Q: The target is an ester cyclase from Actinomycetota, possibly a single domain of it: MSDYKALVQEMFRAIAAGGDVDAAVDRYLAEDFVEHEEIPGMDNTRDTPRQLFTMMQTAISDFHVDVHDLIQEGDKVVARVSFVGTHTDEFMGIPARGNPVSINAIDVLQFRGDQCVAHWGVMDMADALAQMGAGPPA

The starting minibinder is: SFERLMKDFIKESKEVVKEAKEAGGTPEAKKKAKEKLEELLRYVFKQTNRFQGRDPAWVYLFAMKDVADL

Here is the predicted structure of the unmutated complex.
Amino acid sequence: MSDYKALVQEMFRAIAAGGDVDAAVDRYLAEDFVEHEEIPGMDNTRDTPRQLFTMMQTAISDFHVDVHDLIQEGDKVVARVSFVGTHTDEFMGIPARGNPVSINAIDVLQFRGDQCVAHWGVMDMADALAQMGAGPPA
Amino acid sequence: SFERLMKDFIKESKEVVKEAKEAGGTPEAKKKAKEKLEELLRYVFKQTNRFQGRDPAWVYLFAMKDVADL
Repeated sequence: MSDYKALVQEMFRAIAAGGDVDAAVDRYLAEDFVEHEEIPGMDNTRDTPRQLFTMMQTAISDFHVDVHDLIQEGDKVVARVSFVGTHTDEFMGIPARGNPVSINAIDVLQFRGDQCVAHWGVMDMADALAQMGAGPPA
Repeated sequence: SFERLMKDFIKESKEVVKEAKEAGGTPEAKKKAKEKLEELLRYVFKQTNRFQGRDPAWVYLFAMKDVADL
């Protein structure tokens, strides 16, 4: 019936470098959106993705999302992606060293009409720290 | 247990940030805080597998951000 894979691609394109993250969140995430990825220090609302993508977009030049796989079943899409670019500005207290970054993630997104109402996922942040030259090697 | 490890790490990380703030958030206090946070993270990573390391990475990042914002 609905092709939610196309919406997922639109959402990831909307947050790439030059995009308006606030507008993307307002357009693609429902007001009752629930973030199920447990990130210490963040809440379970659409403010979490707003915050994360704003920080990534600010700290990573040419920030974009490489979509490797999209699998739809019913009202859910599973996306295998990488958040990609060059670390050129401070990220959460980590100084930029100009390193390329590619943060692997698996996302599950649930849709109601044109909007995402829920997200589950994991990001390989330990590897991301290593790529930025911070913390112990992965 | 991993739950206990994470509770201790969160508590210790907050204490490190608090100490830097009480020392006036000077460049030297911030540098010491960042070094302590890295040591805590290194210890936690040795106690966890790679999959478990995502939560400690986020705790570390938010503590580092709090230090940078002092």

Where do they meet?

A: The binder's third helix lies against target loop residues I39, P40, M42, F91, M92 and I94 and helix residues L52, M125 and L129, a largely hydrophobic surface. Its second helix reaches P136 in the target's tail. All structures and binding effects here are predictions, not measurements. Each step is compared with the reference, the best design so far.

Q: After L41→A/Y60→F, is the binder predicted to attach better than before?

A: No, less well. In the starting design, binder L41 rests on target P136 and binder Y60 on target L129. The variant has no reliable pose, so its contacts are unknown. Either the shorter side chain or the missing hydroxyl could be responsible.

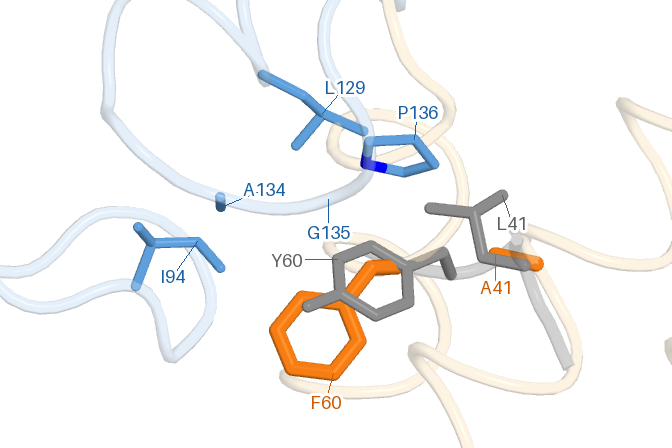
L41→A/Y60→F overlaid on the earlier pose near target L129 and P136, with old side chains gray, new ones orange and target residues blue. These views use one predicted model apiece and draw its polar contacts as dashes; the description keeps to bonds found in a majority of the models.

Q: What happens to predicted binding when the binder carries V59→A?

A: It probably deteriorates. Binder V59, in the third helix, touches target P40, and with alanine the complex cannot be placed reliably. That small hydrophobic contact may matter in this starting design.

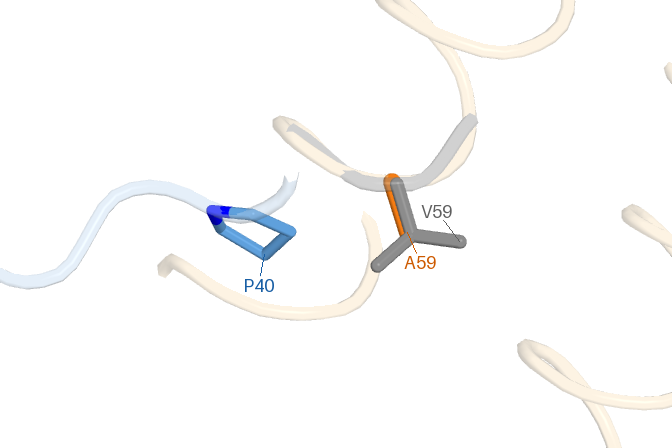
V59→A beside target P40.

Q: Is the R50→E/F51→M variant expected to bind less well than the reference?

A: Yes, and its pose is uncertain. Binder R50 forms salt bridges with target D124 and D127, so glutamate plausibly turns attraction into repulsion. Binder F51 has no stable target contact, but its replacement could also contribute.

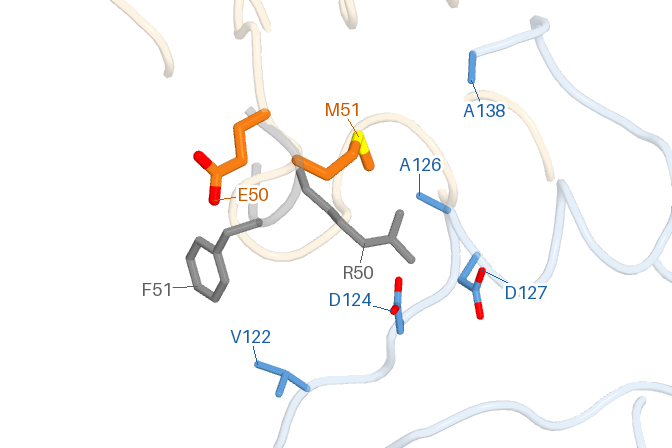
R50→E/F51→M near target D124 and D127.

Q: I need a binder at least as good as the reference. Does E38→D/F51→A clear that bar?

A: Yes, it is predicted to surpass it and becomes the reference. In the second helix, E38 only grazes target G135, whereas the shorter aspartate settles against it. Binder Y60 also meets G135 and hydrogen-bonds to its backbone. Position 51 has no lasting contact either way, and the two effects cannot be separated.

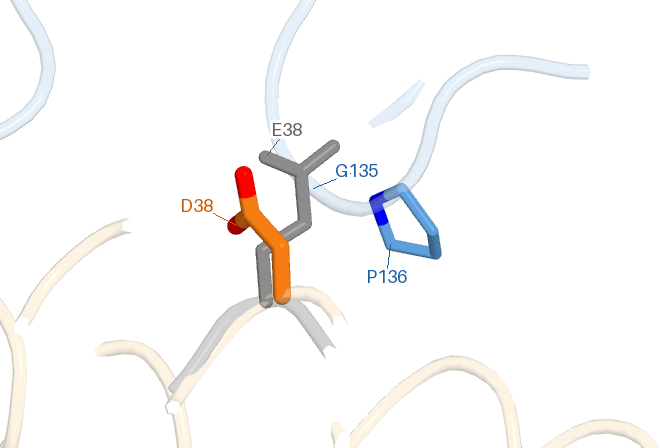
E38→D beside target G135 and P136.

Q: If we make G53→I, do we lose affinity?

A: Yes, predicted affinity falls. Isoleucine presses against target A126, which glycine only brushes, but binder D38 loses its contact with target G135 and binder Y60 its hydrogen bond there. The bulky, branched side chain may nudge the binder out of position.

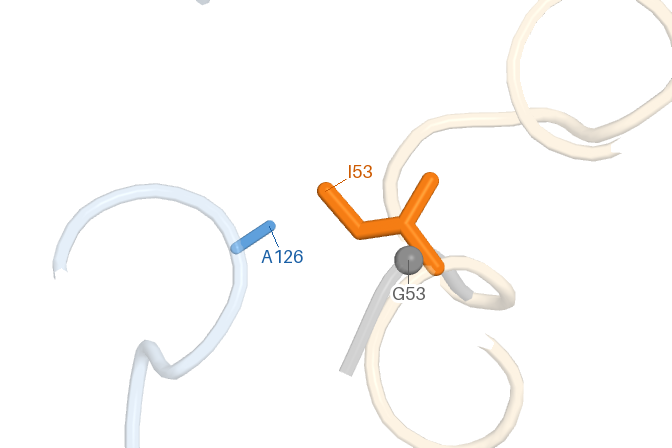
G53→I beside target A126.

Q: Does L41→Y/G53→A make the modelled binder attach better?

A: Yes, and both replacements carry forward. Where leucine reaches only target P136, the broad tyrosine ring spans L129, G135 and P136. A53 still just skims target A126, though alanine may steady the helix. Binder K34 gains a hydrogen bond to target G93's backbone, while the D38 contact and Y60 hydrogen bond with G135 disappear. Tyrosine's wider reach is a plausible cause, but is not isolated.

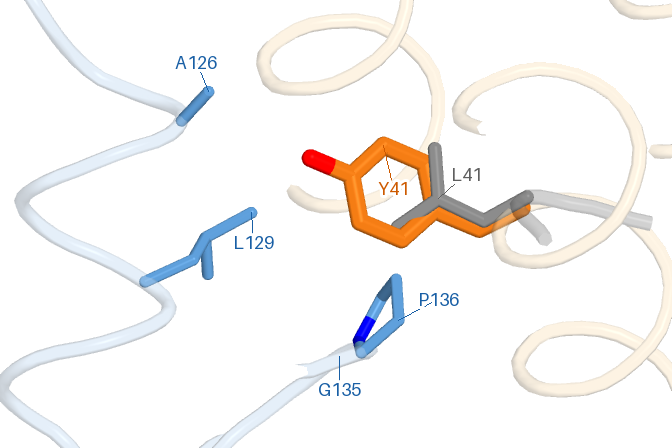
L41→Y near target L129, G135 and P136.

Q: What happens to binding with Y41→D/K65→N?

A: It is predicted to deteriorate sharply, leaving no dependable pose. Aspartate puts a charge where the ring covers a nonpolar patch. Binder K65 lies against target M55 and M92 and shares a backbone hydrogen bond with M92. Asparagine could keep that bond in principle, but lacks lysine's long carbon chain.

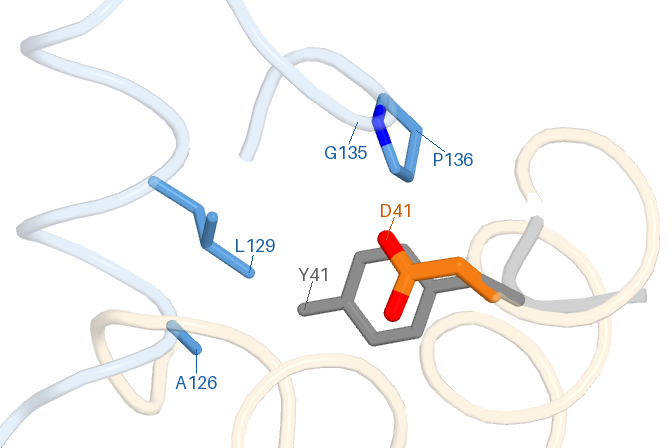
Y41→D overlaid on the earlier pose near target L129, G135 and P136.

Q: Does R54→K/M64→F bind less well than the reference?

A: Yes, far less well in the prediction, with no trustworthy placement. Binder R54 has only faint contacts around target V122 and M123, while binder M64 leans on target I94. A rigid ring may not fit where flexible methionine does, though the lysine could share the blame.

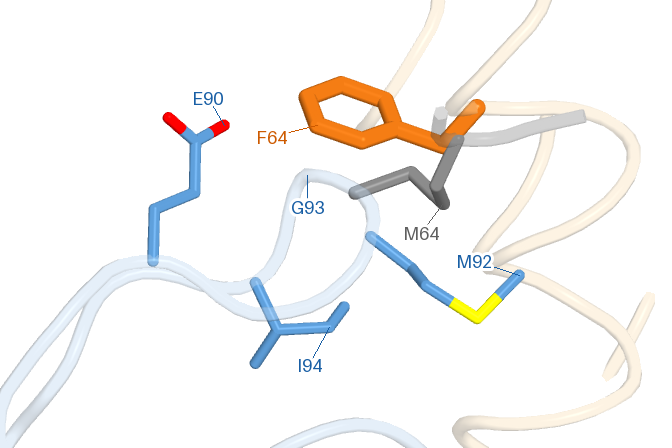
M64→F overlaid on the earlier pose near target M92, G93 and I94.

Q: Does L61→I/F62→S at least match the reference?

A: No, it is predicted to fall far short, and the pose is unresolved. Binder L61 nestles among target F91, M92, I94 and L129, and binder F62 covers target P40, M42 and M92. Isoleucine changes the shape and serine removes a large nonpolar surface, so together they probably disrupt the hydrophobic center.

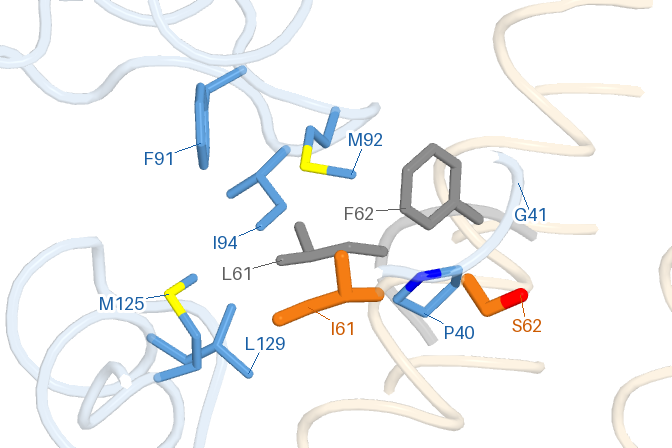
L61→I/F62→S near target P40, F91, M92, I94 and L129.

Q: Do we lose affinity with Y41→L/A51→P?

A: Yes, predicted affinity falls steeply and no convincing pose emerges. Leucine gives up the ring that spans target L129, G135 and P136, yet earlier designs dock with leucine there. That casts suspicion on proline too: position 51 makes no stable target contact, but proline could distort the third helix.

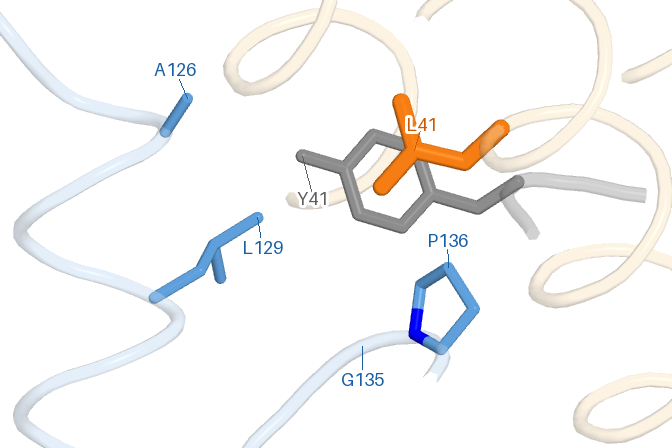
Y41→L near target L129, G135 and P136.

Q: After I10→K/D38→E, does the binder attach better?

A: Yes, in the model, and this is the new reference. Position 10, in the first helix, stays clear of the target. D38 has no lasting contact by now, and the restored glutamate just reaches target A134. Binder K34 gains a salt bridge with target E90, and binder Y60 a hydrogen bond to A134's backbone. These may explain the gain, though neither replacement can be credited alone.

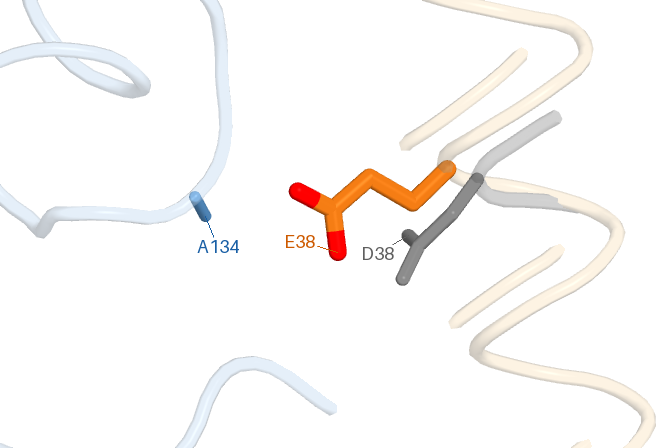
D38→E beside target A134.

Q: What does P56→L do to binding?

A: Predicted binding improves, so L56 is kept. Neither residue makes a stable target contact, but binder K34 now rests against target G93 and binder E38 against target A134. The effect looks indirect, perhaps because leucine suits the third helix better than proline, which lacks a backbone hydrogen-bond donor.

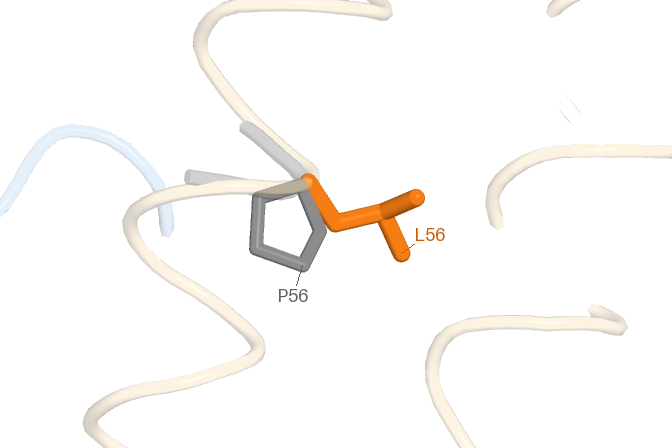
P56→L, with no target residue close enough to be shown.

Q: Does V16→I/V59→A bind less well than the reference?

A: No, the prediction is about level, and the reference stays. Position 16, in the first helix, is off the interface, and A59 loses valine's contact with target P40. Since V59→A hurts the starting design, this more developed interface may depend less on that contact, or I16 may compensate.

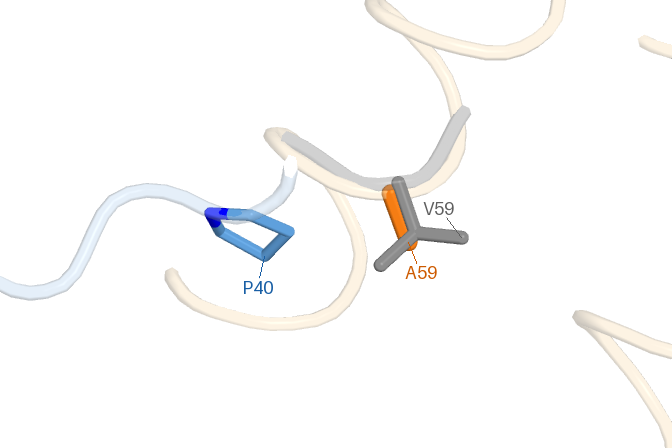
V59→A beside target P40.

Q: Is K31→A/A68→S at least as good as the reference?

A: Yes, it is predicted to roughly match it, without displacing it. Position 31, in the second helix, has no stable contact. Near the binder's end, A68 grazes target E90 and G93, whereas serine hydrogen-bonds to E90. Binder R54 also settles against target V122, but these additions bring no evident net gain.

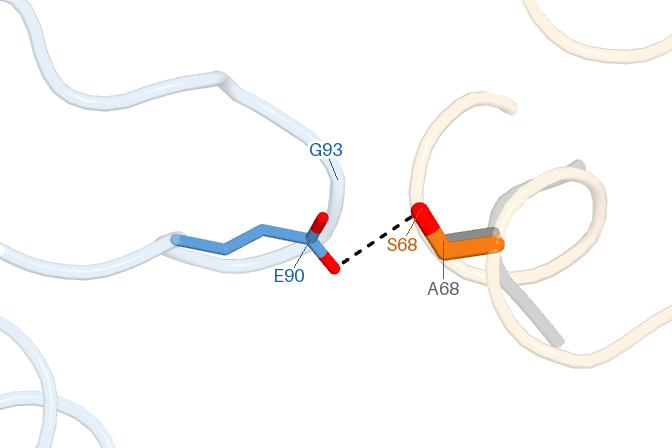
A68→S near target E90 and G93.

Q: If we make A53→S/A68→K, do we lose affinity?

A: Yes, computed affinity falls. S53 skims target A126 just as alanine does, while K68 lies against target E90 and G93 and forms a salt bridge with E90. The contacts do not explain the loss. Serine may weaken the helix, or K68 may compete with binder K34 for E90.

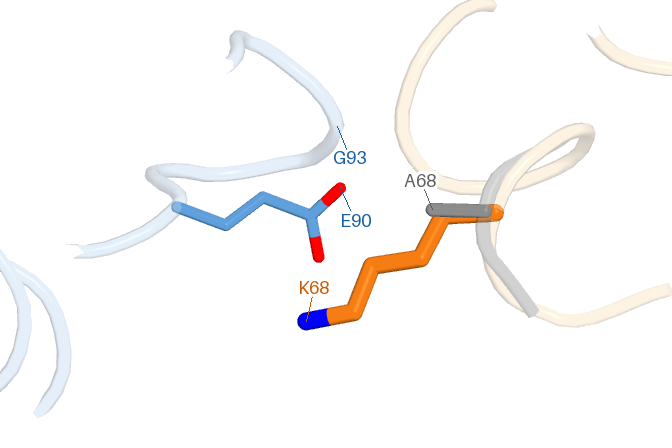
A68→K near target E90 and G93.

Q: Does R54→W/Y60→L make the binder attach better?

A: No, it is predicted to attach far less well. Arginine only brushes target M123 and D124, whereas tryptophan lies against V122 and D124 and hydrogen-bonds to D124. Binder E38 also gains a salt bridge with target R97. L60 keeps the contact with target L129 but loses tyrosine's hydrogen bond to A134's backbone. That loss, or tryptophan's bulk, may outweigh the additions.

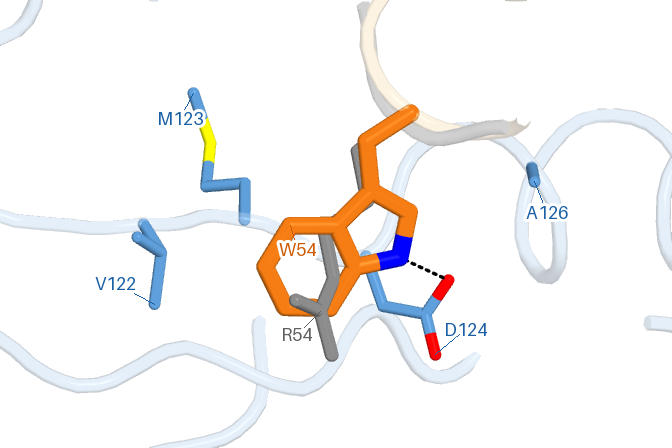
R54→W near target V122, M123 and D124.

Q: What happens to binding with A68→S alone?

A: It probably stays level, so the reference keeps alanine. Serine again turns a glancing contact into a hydrogen bond with target E90. At the edge of the interface, that bond may be worth little more than the bonds to water it replaces.

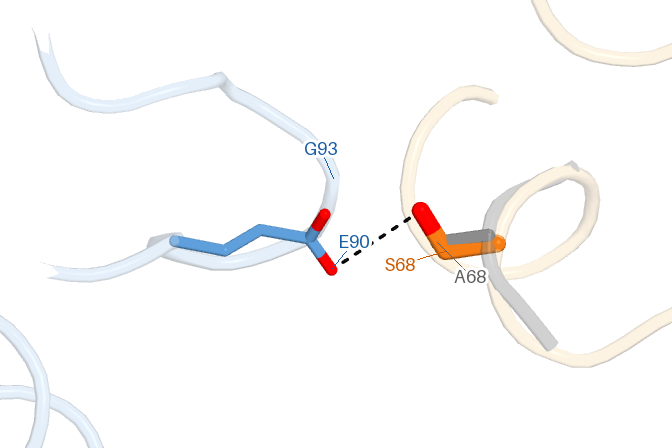
A68→S near target E90 and G93.

Q: Which design is best overall?

A: The one reached with P56→L, predicted to bind far better than the start and with a confidently modelled interface. It carries I10→K/L41→Y/F51→A/G53→A/P56→L, with position 38 back at glutamate: SFERLMKDFKKESKEVVKEAKEAGGTPEAKKKAKEKLEELYRYVFKQTNRAQARDLAWVYLFAMKDVADL

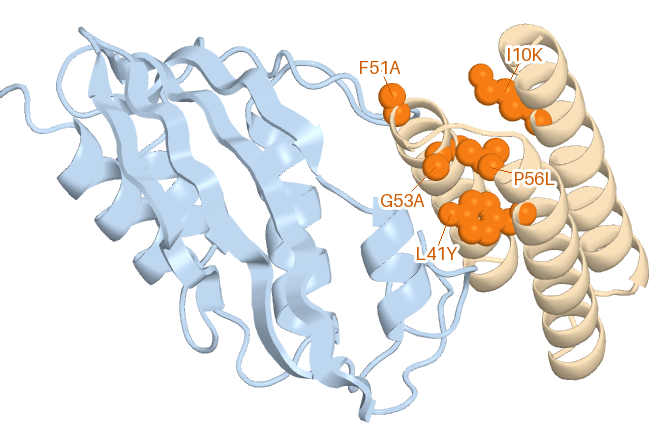
The final complex, with the target pale blue, the binder pale orange and side chains that differ from the start as orange spheres.

Q: What does this target want from a binder?

A: The predictions favor a hydrophobic third helix. Binder W58 and F62 supply large rings against target I39, P40 and nearby methionines, L61 fits among target F91, M92, I94, M125 and L129, and small A57 sits against target M125 and A126. The long, flexible M64 and K65 line the target's M92–I94 loop.

Toward the target's tail, they favor tyrosines at binder positions 41 and 60, the first spanning L129, G135 and P136, the second hydrogen-bonding to A134's backbone. Binder E38, R42 and F45 also meet that tail, while K34 pairs with target E90. Alanine at 53 and leucine at 56 appear to suit the helix.

They disfavor isoleucine at 53 and, less certainly because these come in pairs, acids at 41 or 50, proline at 51, bulky rings at 54 or 64, loss of tyrosine at 60, and reshaping 61 and 62. Extra polar contacts from position 68 bring no predicted gain.